# A nanobody against an Mth938 domain-containing protein

## The starting interface

The starting design was a 118-residue nanobody (VHH) modelled against an Mth938 domain-containing protein from Neognathae. All structures and binding outcomes here were predicted computationally, and none was measured.

Target sequence: MSSPEIASLSWGQMKVKGCSTTYKDCKVWPGGSRTWDWRETGTNHSPGVQPADLEEVVKKGVKTLVIGRGMSEALQVPQSTVDYLKRNGIDVLVLQTEKAVAEYNALAARGVQVGGVFHSTC

Starting design: ELQLVESGGGLVQAGGSLTVSCAASGFTDINSIMGWSRQAPGKERELVAYITSKGKTKYEDTVKGRFTISRDNAKNTLYLQMNSLKPEDTAMYYCARVDLDDYGEIYWGQGTQVTVSG

A model of the two together, with the target as the first chain:
Amino acid sequence: MSSPEIASLSWGQMKVKGCSTTYKDCKVWPGGSRTWDWRETGTNHSPGVQPADLEEVVKKGVKTLVIGRGMSEALQVPQSTVDYLKRNGIDVLVLQTEKAVAEYNALAARGVQVGGVFHSTC
Amino acid sequence: ELQLVESGGGLVQAGGSLTVSCAASGFTDINSIMGWSRQAPGKERELVAYITSKGKTKYEDTVKGRFTISRDNAKNTLYLQMNSLKPEDTAMYYCARVDLDDYGEIYWGQGTQVTVSG
């Protein structure tokens, strides 16, 4: 399964190529995507992204996981979450979301088994 | 009931100025980010500017120096002063608000139309 291209990003809106859903916050993995719903895990901007937010993508067997931490970088990514990914043998990139999308798409275009979680507002 | 209501849109000549505003009601959180996005016919919605509760701002490159975002926290009102308007600024302008402790939720207004002629 190939990692889908992120077709567009703007404040509060993301589109994944081949998917009719417009996302605000998005999880992507080789072969799929869905809404990243922070209420499922109890996530807020602080203390930020939890291992529970990433578990679904990790279980898809990705080599690299890209975290888009917001357009103004307001979403925190605690070290414990980074350590969770490292313990699972996953290379992690934590970036401002415009840069995160660009890097994710570059990896996907090279055939890397890349996944991601992206926050498209602050 | 949580609402964002934009107003102040209209028709303006190229080179002119216009202020749009957004009244927020029902929001109780003081730690928020508010912003303006716009959507021209047949195009994707794009960010224009945002402002934090502490006054930090960011602008899209094509509006820098022409547009000024501001907010009055006491009145719960967001403003966008648009100067040196160009036909390419023609769009529906949408107010947005994100409260930082509300699970990443974004709230949108209904939009106000800005049309720049000439």

Numbering is sequential along each chain and follows no antibody scheme.

CDR3 supplied most of the interface. Its Y103 lay against target W38, R39, G42 and N44, while binder D102 and E105 formed salt bridges with target R39. Binder V98 met target T121, binder L100 met target H45, and binder I106 covered target W11 and K24. Backbone hydrogen bonds tied the loop to target K24, N44 and H45.

Outside CDR3, binder L47 and Y50 rested on target W11, and binder I33 on target C122. Framework E44 paired with target K15, and framework R45 leaned on target Q13.

## CDR3 and its surroundings

The variant with Y103R and G104R had far lower predicted affinity than the starting design. It could not be placed reliably on the target. Two added positive charges near target K24 and R39 may have been repelled, and the aromatic ring was gone too.

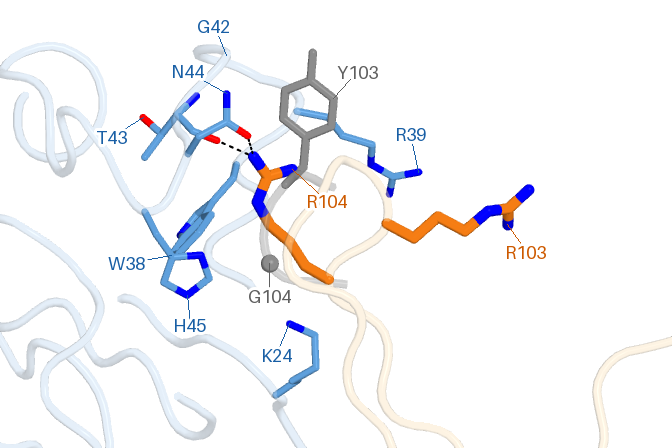
Y103R and G104R near target K24, W38 and R39, with old side chains gray, new ones orange and target residues blue. In every panel, a dashed line is a polar contact in that particular model; some don't hold up in repeat predictions, and the text doesn't count them.

The predicted effect of S32N, D102N and I106L was stronger binding, and this variant became the current lead. Binder L106 kept target W11 and K24 and added G12, while binder Y50 gained a hydrogen bond to target S72. Binder N102 gave up the salt bridge, and position 32 still had no stable contact. Leucine may have fitted better, but its contribution was not isolated.

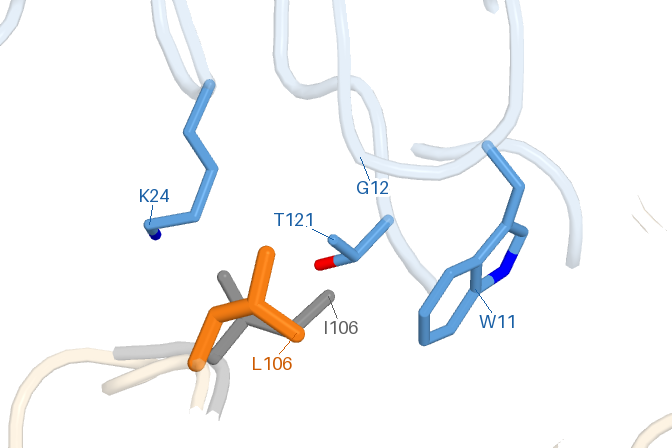
I106L beside target W11, G12, K24 and T121.

Under L100G, D101P and Y103A, predicted affinity went down sharply. Glycine lost the packing on target H45, alanine only grazed target R39, and proline made glancing contacts as the binder shifted. Removing two large side chains probably left too little buried surface.

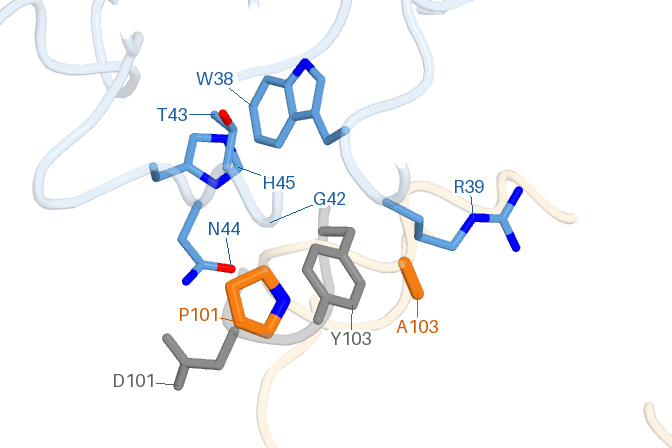
Y103A and D101P near target W38, R39, N44 and H45.

After K58S, L100D and N102I, modelled binding deteriorated greatly, and no dependable pose emerged. Binder K58 and N102 had made only marginal contacts, so a plausible cause was placing a charge where leucine had lain against target H45.

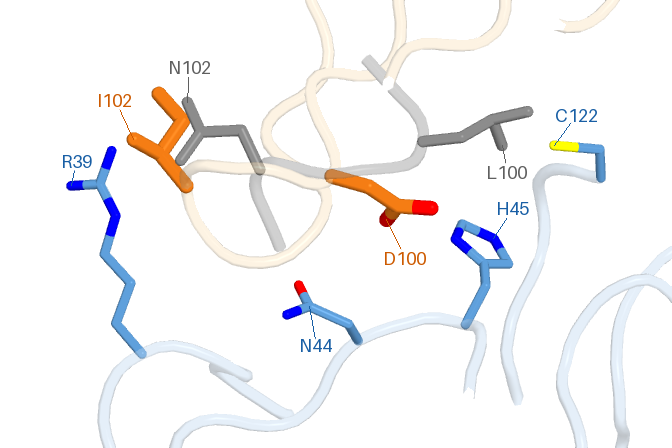
L100D and N102I near target R39, N44, H45 and C122.

The binder bearing K58F, Y103Q and G104I was predicted to engage the target much less tightly than the current lead. Its placement was uncertain. Glutamine lacks the flat ring that had met target W38, and isoleucine may have distorted the backbone where glycine had bonded to target K24.

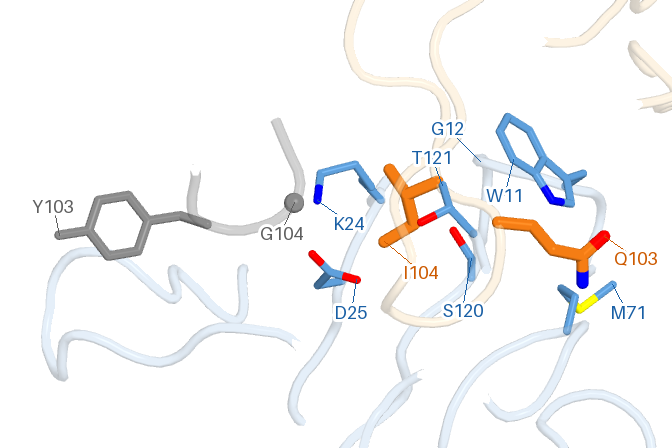
Y103Q and G104I laid onto the earlier design's pose, near target W11, G12, K24 and T121.

## Around target W11 and W38

With I33V, V98A and D101N, association seemed to improve in the model, and all three changes were carried forward. Binder residue 33 moved from target C122 to W11, binder A98 only skimmed the surface, and binder N101 had no stable contact. The smaller side chains may have allowed the accompanying shift, in which binder Y50 reached target M71 and E98, and binder K56 formed a salt bridge with that glutamate. Framework R45 let go of target S10 and Q13.

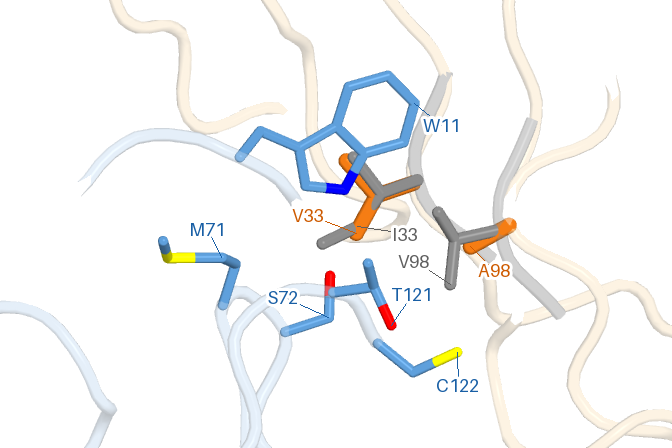
I33V and V98A near target W11, T121 and C122, with the old binder laid onto the new pose.

The Y50D and Y103F variant had much lower computed affinity than the current lead. Phenylalanine still lay on target W38 and R39, but aspartate lost the packing on target W11 and M71. Binder K56 and K58 also lost salt bridges to target E98, whose negative charge may have repelled the aspartate.

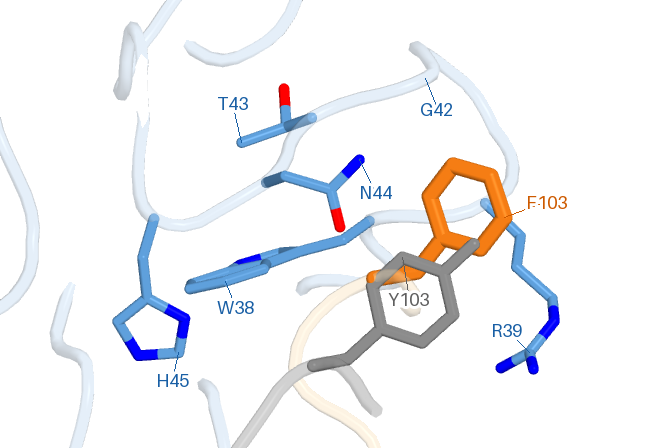
Y103F among target W38, R39, G42 and N44.

The expected effect of V33I, A98V and Y103F was weaker binding. The two reversions restored their earlier contacts, and the pose shifted, taking binder Y50 off target W11, M71 and E98. The cost could not be divided between the reversions and the missing tyrosine hydroxyl.

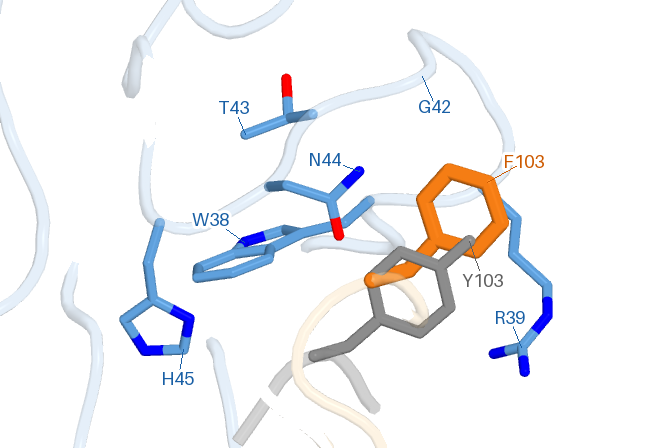
Y103F beside target W38, R39, N44 and H45.

Under M34L, Y103L and G104L, predicted affinity fell steeply, with no reliable placement. Binder M34 had merely brushed target W11. Likelier causes were losing the ring against target W38 and crowding the glycine site, whose backbone had bonded to target T121.

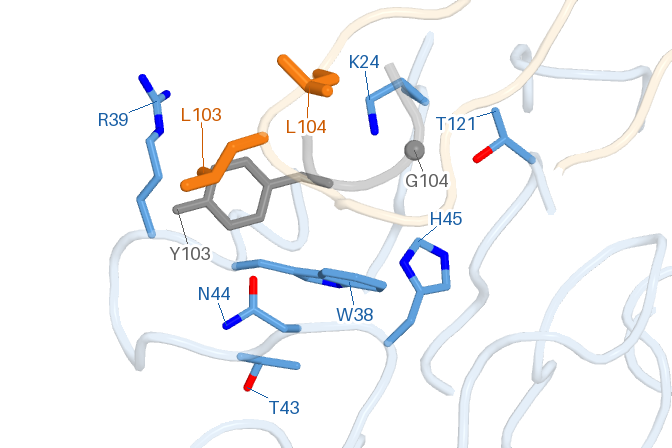
Y103L and G104L near target K24, W38, R39 and T121.

Modelled binding after V33N, A96F and A98F deteriorated markedly. Binder F96 still met target W11 and binder F98 reached target C122, but binder N33 and Y50 both came away from the tryptophan. The two bulky rings probably forced the change in pose.

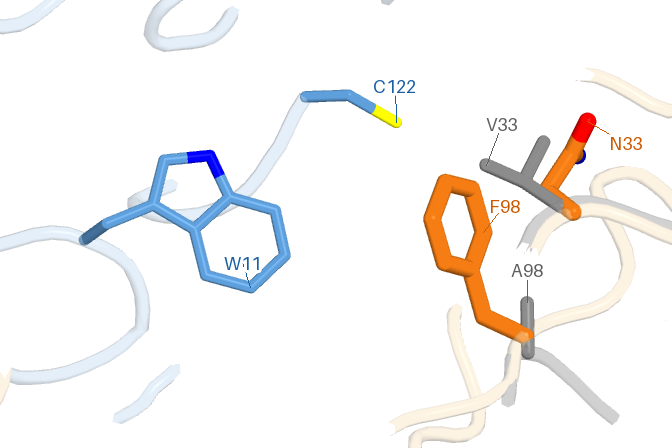
A98F and V33N near target W11 and C122, with the old binder laid onto the new pose.

## The CDR1 and CDR2 rim

The binder bearing I30T and S53N was predicted to engage the target more tightly, and became the current lead. Binder I30 had been free of stable contacts, binder S53 had only grazed target S72, and neither replacement held the target, so direct contacts did not explain the gain. The pose shifted, restoring framework E44 to target K15 and framework R45 to target S10 and Q13, while binder Y50 left target M71 and E98.

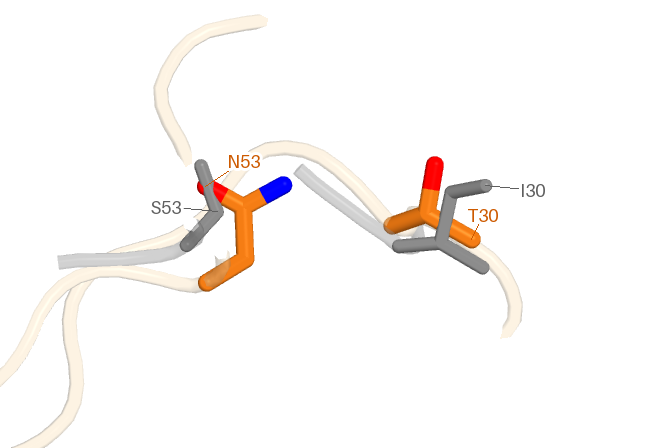
S53N and I30T, with the old binder laid onto the new pose and no target residue close enough to draw.

## CDR3 along target K24, R39 and H45

With N101D, E105D and L106A, predicted association deteriorated greatly. Binder D105 kept the salt bridge to target R39, and position 101 stayed marginal. Alanine, however, could not cover target W11, G12, K24 and T121 as leucine had, making lost packing the likeliest cause.

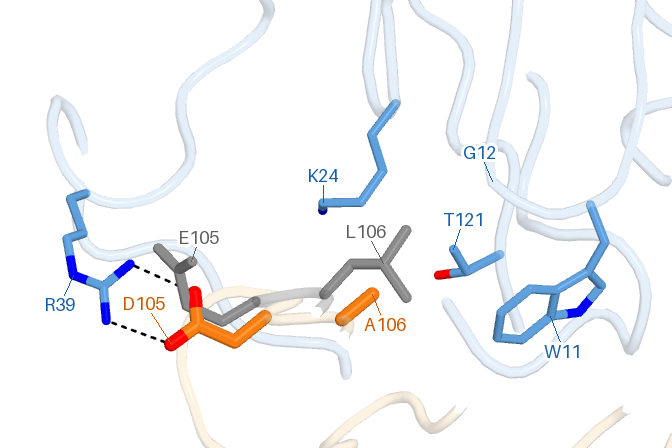
L106A and E105D near target W11, K24, R39 and T121.

The variant with L100F, Y103G and L106I had far lower predicted affinity than the current lead. It yielded no trustworthy pose. Isoleucine had been accommodated in the starting design, so suspicion fell on removing the tyrosine or adding bulk beside target H45.

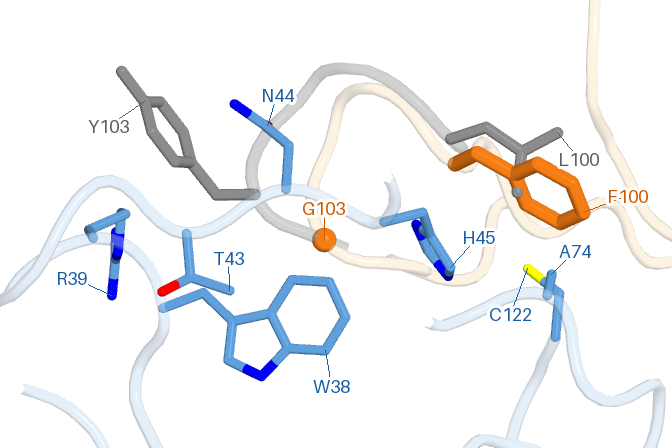
Y103G and L100F near target W38, R39, H45 and C122.

The likely effect of N102R and L106V was weaker binding in the model. Arginine kept the backbone bond to target N44 but lost the hydrogen bond to target R39, perhaps through charge repulsion. The shorter valine no longer reached target G12.

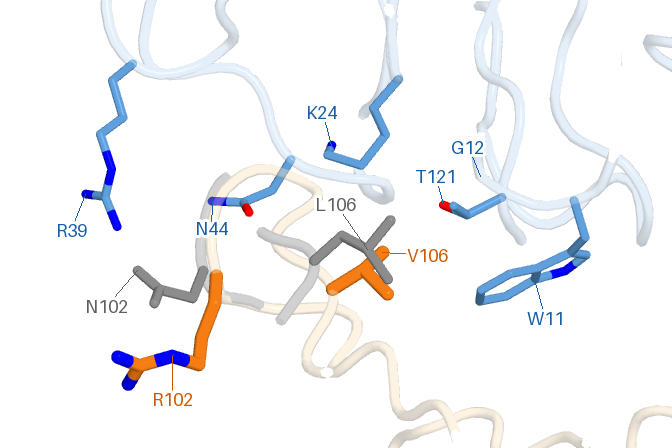
L106V and N102R near target W11, G12, R39 and N44.

Under L100Q and Y103S, computed affinity went down. Glutamine preserved leucine's contacts with target H45 and C122. Serine still met target W38 but not R39 or G42, and the shifted binder lost its salt bridge to target K15. The contacts that survived may have limited the damage.

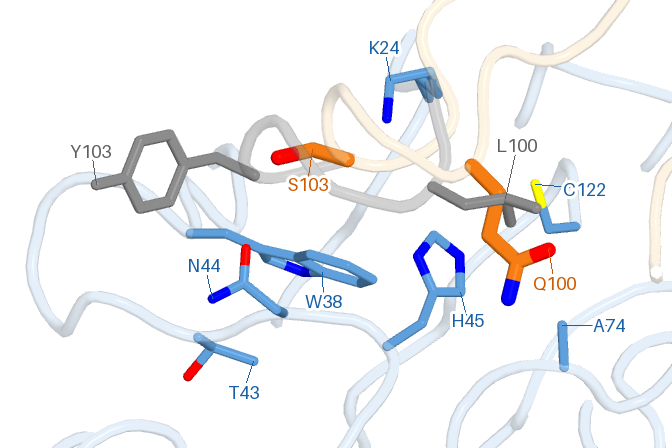
Y103S and L100Q near target K24, W38, H45 and C122.

Predicted binding after N102D and Y103F deteriorated. Aspartate regained the salt bridge to target R39, but phenylalanine lost target W38, and framework R45 left target S10 and Q13. The extra charge pair apparently did not make up for these losses.

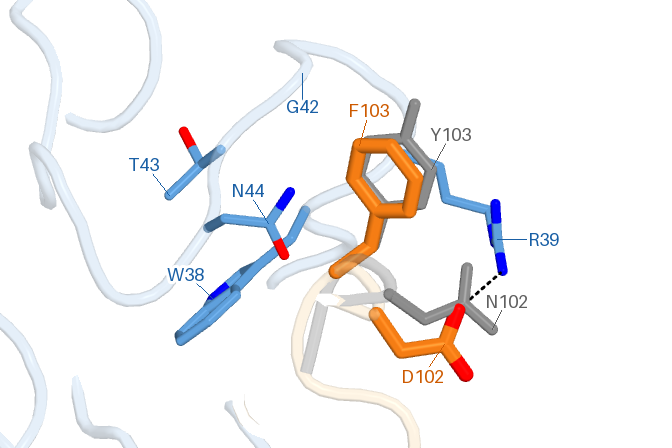
Y103F and N102D near target W38, R39, G42 and N44.

The binder bearing Y50L, N102I and L106Y was expected to engage the target far less tightly than the current lead. Binder L50 gained packing on target W11, M71 and S72, but isoleucine lost the hydrogen bonds to target R39 and N44. Binder Y106, perhaps too large for its site, kept target K24 and T121 but lost W11 and G12.

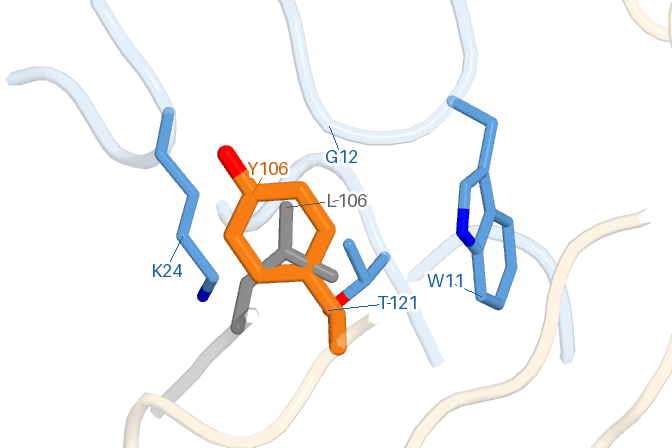
L106Y beside target W11, G12, K24 and T121.

## The whole interface

The best design carried I30T, S32N, I33V, S53N, V98A, D101N, D102N and I106L. Its predicted binding was far better than the starting design's, and its interface was modelled with confidence.

Final design: ELQLVESGGGLVQAGGSLTVSCAASGFTDTNNVMGWSRQAPGKERELVAYITNKGKTKYEDTVKGRFTISRDNAKNTLYLQMNSLKPEDTAMYYCARADLNNYGELYWGQGTQVTVSG

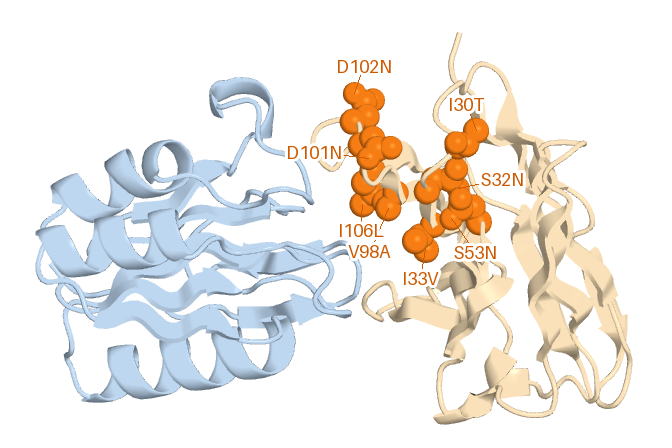
The final complex, with the target pale blue, the binder pale orange and side chains that differ from the start as orange spheres.

Because changes always came in groups, preferences at single positions remain inferences. The predictions favored an interface carried by CDR3: tyrosine at 103 against target W38, R39 and G42, leucine at 106 across target W11, G12, K24 and T121, and leucine at 100 on target H45 and C122. Target R39 was best served by a neutral hydrogen-bonding N102 and an acidic E105 on the binder, with G104 keeping the backbone close to target K24. Small binder side chains at 33 and 98 suited the patch around target W11 and C122, supported by framework E44, R45 and L47.

The predictions disfavored every variant that replaced binder Y103, G104 or Y50. They also argued against shrinking or enlarging binder L106, putting glycine or aspartate at 100, making 102 charged or hydrophobic, and crowding 96 and 98 with aromatic rings.